# Reading a Mixed Surface: A Minibinder on a Bacillota Cyclase

## The site and the starting design

The target is a cyclase from Bacillota, and the sequence shown may be only one of its domains. The surface patch of interest poses a mixed chemical problem. A loop of small and polar residues runs into a proline and a tryptophan, several lysines sit close by, and a short helical stretch adds a threonine and a tyrosine. No single kind of side chain suits all of that. A binder needs nonpolar surface in some places, negative charge in others, and hydrogen-bonding groups where the loop leaves its backbone exposed.

The binder is a 69-residue minibinder. Every structure here, and every verdict on binding, is computed from models of the two proteins together; nothing has been measured.

Target sequence: MKIIDLSYTIDKNCMTCGTPWHEKVKLAPLGTLATVGRNTHSITLGSHTGTHMDAPLHFLDRTAGIDQVDLDKICGSCQVVNMTHKGTGDIVSLQDVKPLAVTKRMLFRFDWFRHWQTTQFYKDFPFFSEDAARYLVDGGMRVLALDTPSPDTGAAIGKMDDSPVHKILLKSDVTIIEYLTNTDQLDLTKSHTIFPLPLKLRDCDGAPSRVIVLEE

Starting binder sequence: SDIDLEKLTAKELKEEIEKVDEESGLDDEIVEQYLELFLEYYEDDENPEQNYIQLILTLENFIAYVESQ

Co-folded model of the target and the binder:
Amino acid sequence: MKIIDLSYTIDKNCMTCGTPWHEKVKLAPLGTLATVGRNTHSITLGSHTGTHMDAPLHFLDRTAGIDQVDLDKICGSCQVVNMTHKGTGDIVSLQDVKPLAVTKRMLFRFDWFRHWQTTQFYKDFPFFSEDAARYLVDGGMRVLALDTPSPDTGAAIGKMDDSPVHKILLKSDVTIIEYLTNTDQLDLTKSHTIFPLPLKLRDCDGAPSRVIVLEE
Amino acid sequence: SDIDLEKLTAKELKEEIEKVDEESGLDDEIVEQYLELFLEYYEDDENPEQNYIQLILTLENFIAYVESQ
């Protein structure tokens, strides 16, 4: 059994997509050993900071927050789908997903973490077509895990009008996990069990999450 | 416009954003939120390379917002 950590470090350099509604990380000392005999920090971060999980409340008013996520749904066997042939500007289409066995938890690997700490991370990353997303939901997928910033096009960032793939997924109570890293460490010939554990934040639209995979 | 972001001061950027707001009739609260975020990048001198990356991303998002109005 091997434990693989798929989570970004949350520090002052943790990227945001660059909108005012996504908070910049601040880790500020409050106490030190020299001053109060212990080290403590104030932690400021957004609900969608670094590796994180979306709740339906992210796009759907009067729906469940991240504190209500079903742990039996999000933790368990996970299919790792190799999509590393999808590059800048590419789309995961209906034709790409039809050959797949649709399973409850699917991790789509694009290796997009290679662009972390560059502007490219948020530009032209591979995303899903609406009909591909519907196909996966209809086939029984309940957890979508990505090493990209979003299942929707990056062209929507900064526009206030739409994220249709998020809405398709969240309306069907499909959990979305974004900003995975280290996904190139996953051995595609082995079995994987995912544990994406979000902070239990009351009535929030998402939470930073420590995401690990057990590989056997 | 063709602004050199490497040499742009916080004051100059604020003035350009306010000019665009006057010309486009944007939502004042959203514009103020963007202005505060831009100024935060200029005030944080701990990681200038990262701040420059975030400034570029934020400017592109502001432009996208303006164009979508």
């Amino acid at each position: 059994m091997k434990i693989i950590d798929l989570s970004y470090t949350i520090d002052k350099n943790c990227m945001t997509c660059g909108t005012p509604w996504h908070e910049k990380v601040k880790l500020a000392p409050l106490g030190t050993l020299a001053t109060v005999g212990r080290n403590t920090h104030s932690i400021t971060l957004g609900s969608h900071t670094g590796t994180h999980m979306d709740a339906p409340l992210h796009f759907l008013d009067r729906t469940a927050g991240i504190d209500q996520v079903d742990l039996d749904k999000i933790c368990g066997s996970c299919q790792v789908v190799n999509m590393t042939h999808k590059g800048t500007g590419d789309i995961v289409s209906l034709q790409d997903v039809k050959p797949l066995a649709v399973t409850k938890r699917m991790l789509f690997r694009f290796d997009w973490f290679r662009h972390w700490q560059t502007t490219q991370f948020y530009k032209d990353f591979p995303f899903f077509s609406e009909d591909a997303a519907r196909y996966l939901v209809d086939g029984g997928m309940r957890v979508l895990a990505l090493d990209t910033p979003s299942p929707d096009t990056g062209a929507a960032i900064g526009k206030m009008d739409d994220s249709p793939v998020h809405k398709i997924l969240l309306k069907s109570d499909v959990t979305i996990i974004e900003y995975l890293t280290n996904t190139d460490q996953l051995d595609l010939t082995k079995s994987h069990t995912i544990f994406p554990l979000p902070l239990k934040l009351r009535d929030c639209d998402g939470a930073p999450s420590r995401v690990i995979v057990l590989e056997e | 416009s063709d602004i050199d972001l490497e040499k742009l001061t916080a004051k100059e950027l604020k003035e350009e954003i306010e000019k665009v707001d006057e010309e486009s009739g944007l939502d004042d609260e959203i514009v103020e939120q963007y202005l505060e975020l831009f100024l935060e990048y200029y005030e944080d001198d701990e990681n200038p390379e990262q701040n420059y990356i975030q400034l570029i991303l934020t400017l592109e998002n502001f432009i996208a917002y303006v164009e979508s109005q």

In the starting model, two binder helices do most of the work. On helix 2, Q33, Y34 and L37 lie against the target's P20, and L37 also meets T19. I30 touches M160, while E40 forms a salt bridge with K26. In the loop that follows, D44 pairs with K24 and N47 hydrogen-bonds to N13. On helix 3, I53, I56 and L57 cover T119, with L57 also reaching Y122. Q54 hydrogen-bonds to T16 and to its backbone, T58 and N61 hydrogen-bond to the backbone of the loop around G18, and E60 pairs with K123.

Each round below mutates the best design so far, called the current lead.

## Helix 2 beside P20 and W21

Round 1 makes one mutation, I to F at position 30, on helix 2. As long as F30 is included, the binder is predicted to outbind the starting design, by a plain margin. I30 rests against the target's M160; F30 lies against W21 instead. An aromatic ring beside another aromatic residue is a reasonable partial explanation, but other contacts shift too: E6 now reaches T119 and K123, while T58 loses its hold on G18. F30 is carried forward.

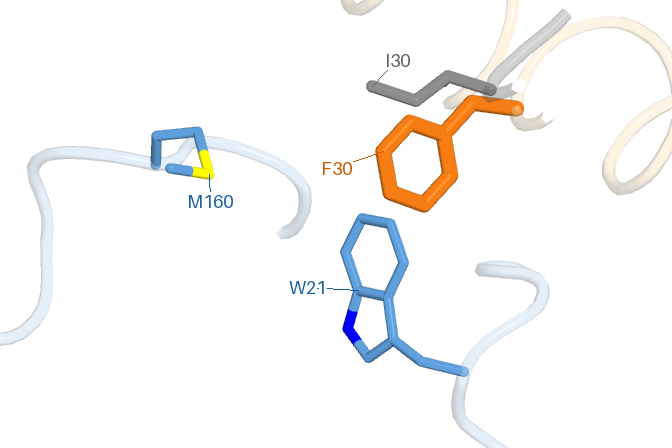
I to F at position 30, with the old side chain in gray, the new one in orange, and the target's W21 and M160 in blue. Each close-up shows one of several predicted models, with close polar atoms joined by dashes; some don't hold up in repeat predictions, and the text doesn't count them.

Round 2 pairs D to Y at position 21, on helix 1, with F to I at position 30. With these two mutations, this binder is predicted to grip the target far worse, and the model no longer places it confidently at the site. D21 has no steady contact with the target in the current lead, so no lost interaction explains the drop. There is a useful piece of logic, though. Returning position 30 to I simply restores the starting residue, so this variant is the starting design plus Y21. That makes Y21 the likelier source of the trouble, for reasons the contacts don't show. The current lead stays.

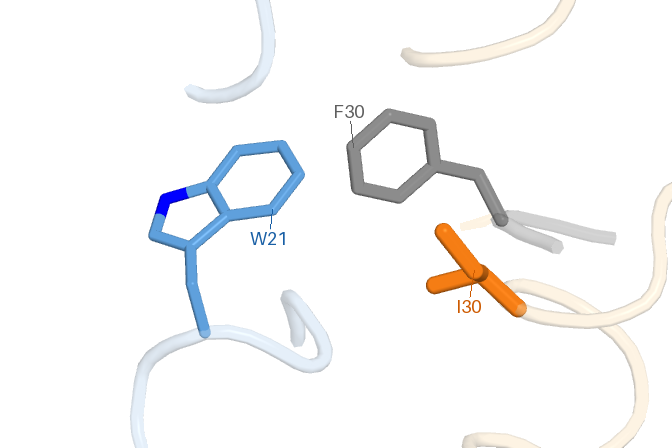
F to I at position 30, laid onto the earlier design's pose, with the target's W21.

Round 3 pairs L to F at position 5, in the N-terminal loop, with Q to M at position 33, on helix 2. The double variant should, by prediction, bind the target about as well as the current lead. Position 5 has no steady target contact before or after. At position 33, both Q and M lie against P20, which may be why the exchange matters so little: either side chain can cover a proline. Around them, E6 loses its contacts with T119 and K123, and N47 loses its hydrogen bond to N13, with no clear cost overall. Neither mutation is kept.

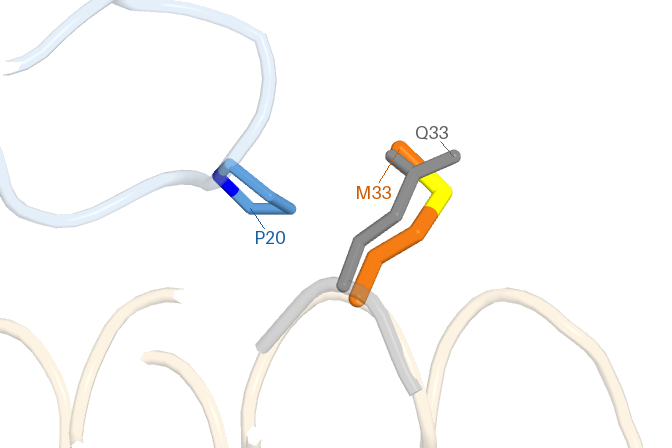
Q to M at position 33, beside the target's P20.

## The K24 and K26 edge, and the middle of helix 3

Round 4 pairs E to Q at position 40 with Y to L at position 41, both on helix 2. What this pair does, basically, is reduce predicted binding, and by a large amount; again the model can't settle on a placement. In the current lead, E40 forms a salt bridge with K26 and lies along K24, and Y41 also covers K24. The pair removes a negative charge facing two lysines and an aromatic ring beside one of them, and either loss could weaken this edge. This round can't say which matters more. The current lead stays.

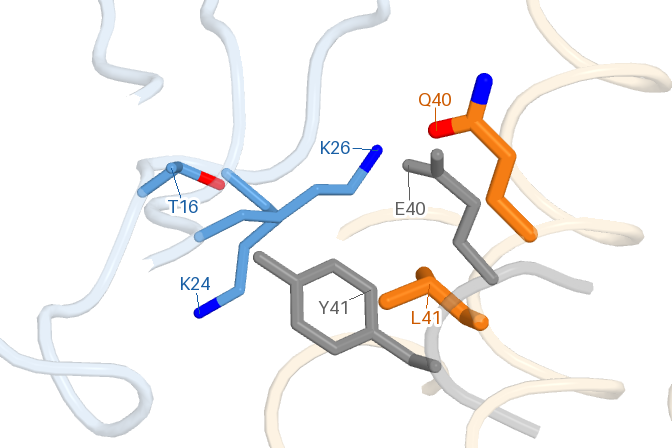
E to Q at position 40 and Y to L at position 41, near the target's T16, K24 and K26.

Round 5 returns to position 40 with E to D alone. The mutation appears inconsequential for predicted binding. E40 pairs with K26 and touches K24; D40, one carbon shorter, pairs with K24 instead. The negative charge survives and still finds a lysine, which probably explains the near tie. The current lead keeps E40.

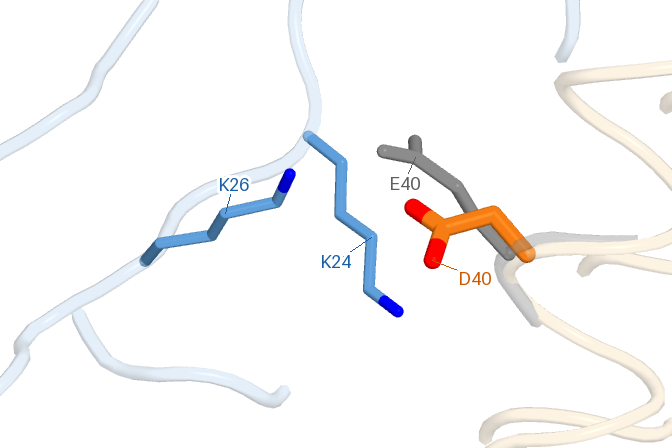
E to D at position 40, with the target's K24 and K26.

Round 6 mutates L to R at position 57, in the middle of helix 3. Looking at R57, the predicted binding verdict is unfavorable, by a plain margin. L57 rests against T119 and Y122. R57 keeps Y122 and adds a hydrogen bond to the backbone of C17, yet loses T119. The likely lesson is that a new hydrogen bond doesn't repay the cost of putting a charged side chain where a nonpolar one sat. The surroundings also shift, with N47 losing its hydrogen bond to N13, so the blame may be shared. L57 stays.

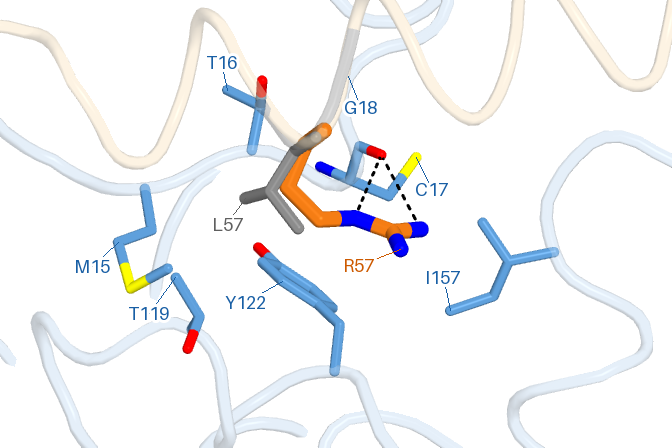
L to R at position 57, among the target's M15, T16, C17, G18, T119, Y122 and I157.

## Loop charges, the G18 contact and position 30

Round 7 mutates E to A at position 6, in the N-terminal loop. As long as A6 is included, the binder is predicted to track the current lead closely. That is striking, because E6 hydrogen-bonds to T119 and forms a salt bridge with K123, and A6 does neither. The pairing is probably worth little here, as often happens when charges must give up water to meet. The current lead keeps E6.

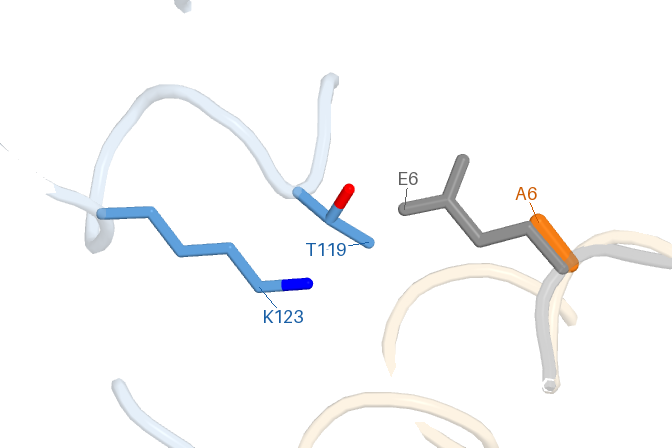
E to A at position 6, near the target's T119 and K123.

Round 8 pairs E to D at position 46, in the loop between helices 2 and 3, with Q to L at position 50, early in helix 3. With both, this binder is predicted to grip the target about the same. E46 has a salt bridge with K12 that D46 hardly makes, consistent with its shorter reach. Q50 hydrogen-bonds to Q117 and to the backbone of N13; L50 gives up both bonds but still lies against N13. That remaining contact may be enough at this position. Neither mutation is kept.

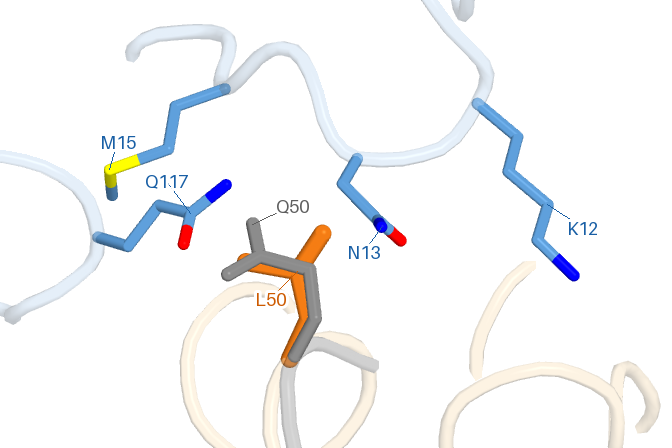
Q to L at position 50, with the target's K12, N13, M15 and Q117.

Round 9 again uses E to D at position 46, now with T to I at position 58, on helix 3. The double variant should, by prediction, bind the target more tightly than the current lead, by a plain margin. D46 again has only a faint contact with K12. T58 has little contact with G18, whereas I58 rests firmly against it. The larger nonpolar side chain is the more plausible source of the gain, since D46 brought no visible benefit in round 8, but the two aren't separated here. Both are carried forward.

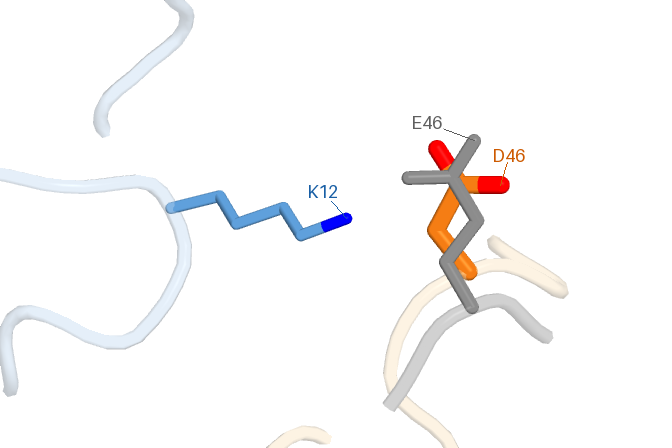
E to D at position 46, near the target's K12.

Round 10 pairs F to I at position 30 with L to T at position 59, on helix 3. What this pair does, basically, is boost predicted binding, again by a plain margin. The contacts don't explain it. F30 touches W21 and M160, and I30 holds neither steadily; position 59 has no steady target contact with either residue. Whatever T59 contributes, it isn't a visible touch on the target. Both mutations are carried forward, so position 30 is back to its original I.

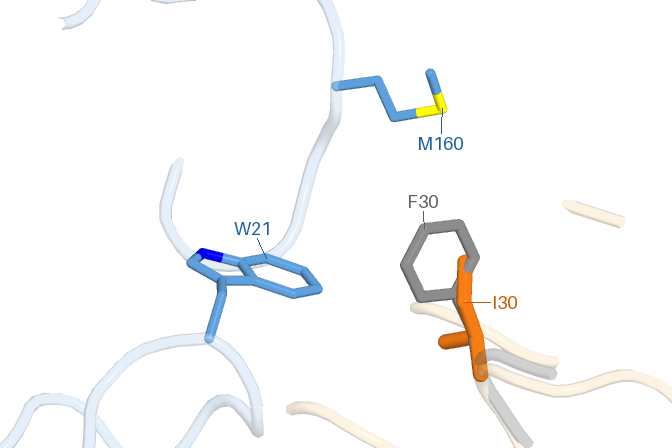
F to I at position 30, with the target's W21 and M160.

Round 11 pairs E to T at position 6 with I to T at position 58. The pair appears detrimental to predicted binding, by a plain margin. T6 loses the contacts with T119 and K123, and T58 loses most of the contact that I58 makes with G18. Round 7 shows that E6 can lose those same contacts at little cost, so the smaller, more polar T58 is the likelier culprit. That also fits round 9, where the opposite exchange at position 58 came with a gain. E6 and I58 stay.

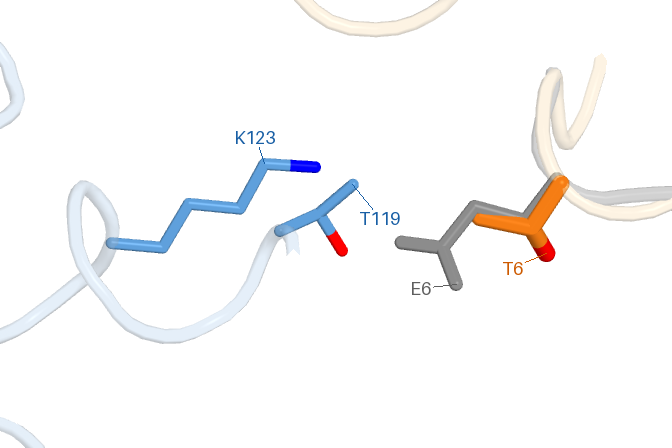
E to T at position 6, near the target's T119 and K123.

## Y34 and its neighbors

Round 12 mutates Y to L at position 34, on helix 2. Looking at L34, the predicted binding verdict is unfavorable, by a plain margin. Y34 lies against both T19 and P20; L34 keeps only P20. Contacts rearrange nearby: L37 gains G18, and N61 and A64 gain G158, while N61 lets go of T19 and I53 lets go of T118. A leucine offers less surface than a tyrosine and no aromatic ring, which probably matters beside a proline. Y34 stays.

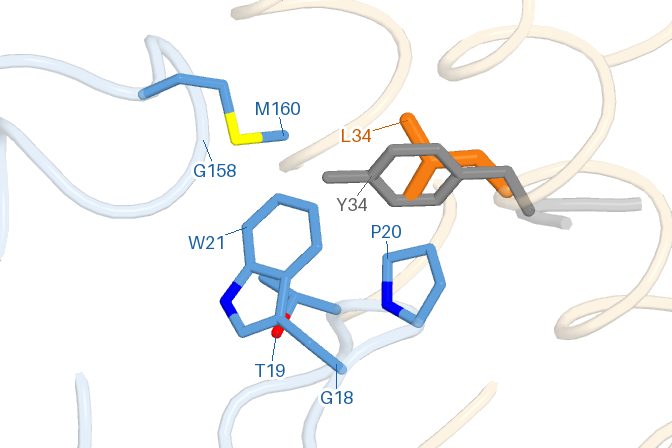
Y to L at position 34, among the target's G18, T19, P20, W21, G158 and M160.

Round 13 combines Y to L at position 34 with Q to L at position 54, on helix 3. As long as both are included, the binder is predicted to underperform the current lead by a large margin. L34 touches P20 and I157. Q54 hydrogen-bonds to T16 and to its backbone, and L54 can make neither bond. Since L34 alone brings a smaller drop, the further loss probably reflects a nonpolar side chain facing a polar stretch of loop. Neither mutation is kept.

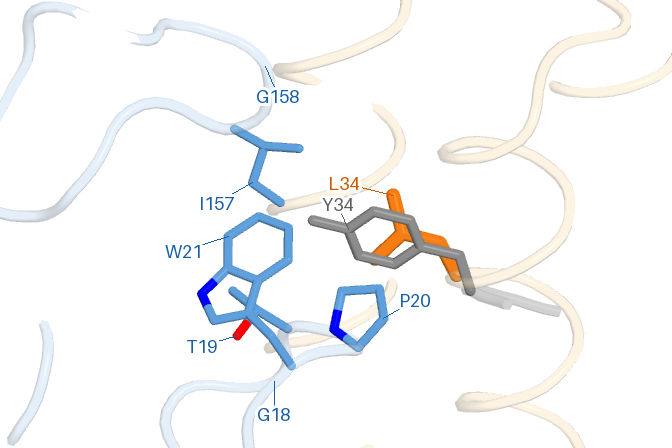
Y to L at position 34, with the target's G18, T19, P20, W21, I157 and G158.

Round 14 pairs E to Q at position 40 with N to T at position 47, in the loop before helix 3. With both, this binder is predicted to grip the target about the same. Q40 loses the salt bridge with K26 and most of the contact with K24, T47 loses its hydrogen bond to N13, and D44 lets go of K24. That so much can go at so little predicted cost suggests these polar contacts are individually weak. It also casts round 4 in a new light: Q40 is tolerated here, so L41 becomes the stronger suspect there, although the lead has changed in between. The current lead stays.

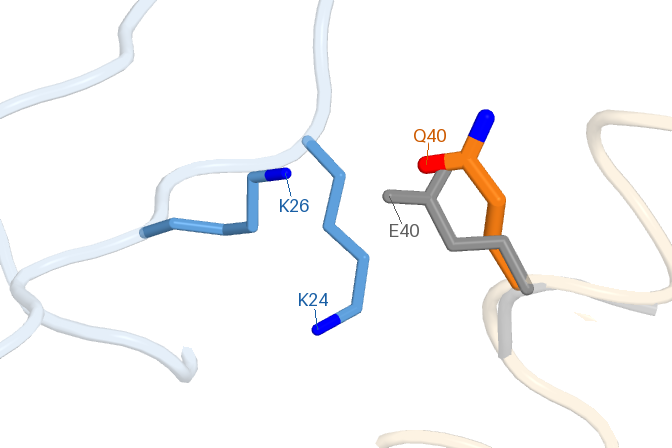
E to Q at position 40, with the target's K24 and K26.

Round 15 pairs Y to E at position 34 with I to V at position 53, on helix 3. The double variant should, by prediction, bind the target far less tightly than the current lead. V53 still lies against T118 and T119, just as I53 does. E34, by contrast, has only glancing contact with G18, T19 and P20. A charged side chain is a poor substitute for an aromatic one beside a proline, so E34 probably carries most of the loss, though the pair isn't separated. Neither mutation is kept.

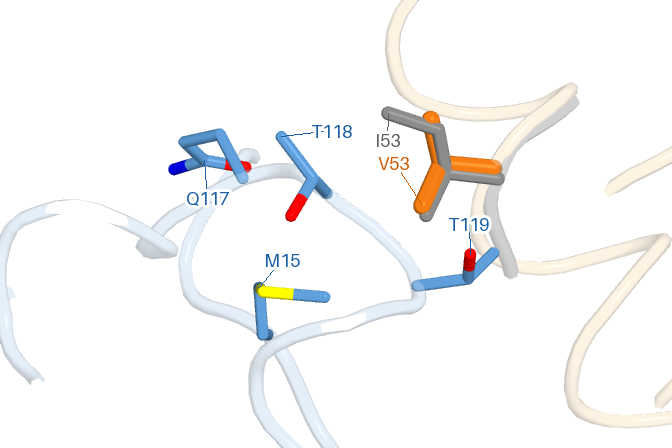
I to V at position 53, near the target's M15, Q117, T118 and T119.

Round 16 pairs Y to L at position 34 with I to T at position 53. What this pair does, basically, is reduce predicted binding, by a plain margin. L34 touches P20 and I157 but loses T19, while T53 still reaches T118 and T119. L34 is unfavorable on its own in round 12, so it may account for this result; whether T53 adds any harm can't be told. Y34 and I53 stay.

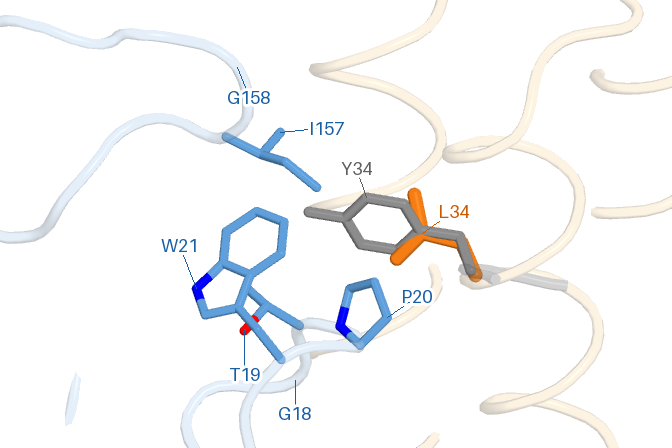
Y to L at position 34, with the target's G18, T19, P20, W21, I157 and G158.

## The start of helix 3, near N13 and T16

Round 17 pairs Q to S at position 50 with N to Q at position 51, both early in helix 3. The pair appears inconsequential for predicted binding. Q50 hydrogen-bonds to Q117 and lies against N13; S50 keeps only N13. Position 51 has little contact with the target either way. As with L50 in round 8, covering N13 seems to be enough at position 50. The current lead stays.

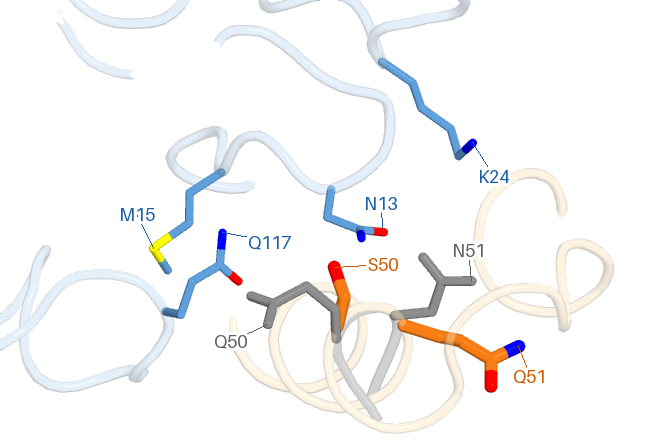
Q to S at position 50 and N to Q at position 51, with the target's N13, M15, K24 and Q117.

Round 18 pairs N to Y at position 47 with Q to S at position 54. Looking at the pair, the predicted binding verdict is unfavorable, by a plain margin. Y47 lies against K12 and N13 but loses the hydrogen bond that N47 makes to N13. S54 has no steady contact at all, so both bonds to T16 disappear, probably because serine is too short to reach. Losing the N47 bond costs little in round 14, which points toward position 54, but the bulkier Y47 can't be cleared. Neither mutation is kept.

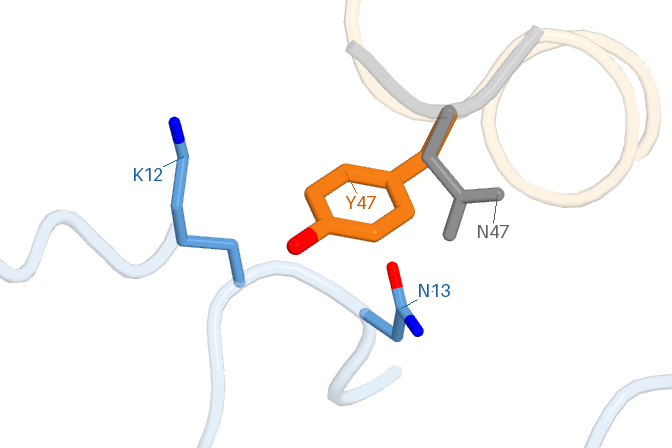
N to Y at position 47, with the target's K12 and N13.

## The best design and what this target wants

The overall best is the lead that emerged from round 10. It differs from the starting design at three positions, with D46, I58 and T59, and its predicted binding is far better than the start's.

Final binder sequence: SDIDLEKLTAKELKEEIEKVDEESGLDDEIVEQYLELFLEYYEDDDNPEQNYIQLILITENFIAYVESQ

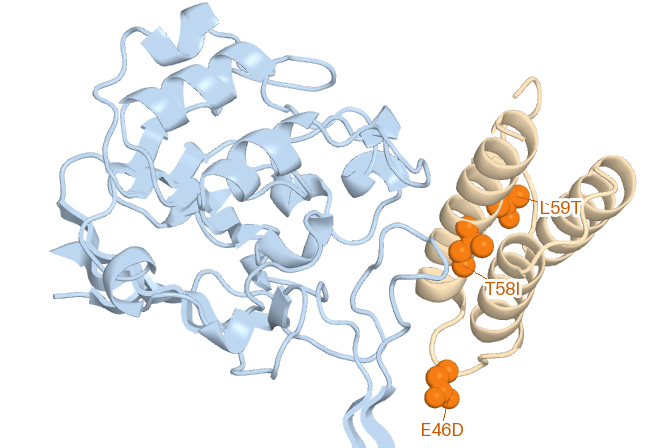
The whole final complex, with the target in pale blue, the binder in pale orange, and the side chains that differ from the start as orange spheres.

The predictions favor a binder that treats this site as two surfaces. Against T19 and P20, they favor an aromatic side chain at position 34: L is worse there, and E appears worse still, though E was tried only alongside V53. Position 33 is more forgiving, since Q and M both cover P20. Along T119 and Y122, position 57 should stay nonpolar and uncharged. Beside G18, a nonpolar residue at position 58 looks better than T, though each test there came with a second mutation.

The polar loop wants a side chain at position 54 that is long enough to reach T16 and able to hydrogen-bond to it. Both L and S there accompany losses, again never in isolation. Position 50 is tolerant as long as something covers N13.

The lysines call for restraint. Negative charge suits K12, K24, K26 and K123, yet single salt bridges seem replaceable: E6 can become A, and E40 can become D, or Q alongside T47, with little predicted change. Y41, beside K24, is probably worth keeping.

Two cautions remain. Y21 looks harmful and T59 may help, though neither position shows a steady contact with the target. Position 30 has no settled answer, since F came with a gain in one round and I, together with T59, in another. Contacts are a good guide to this interface, but they don't account for everything the predictions reward.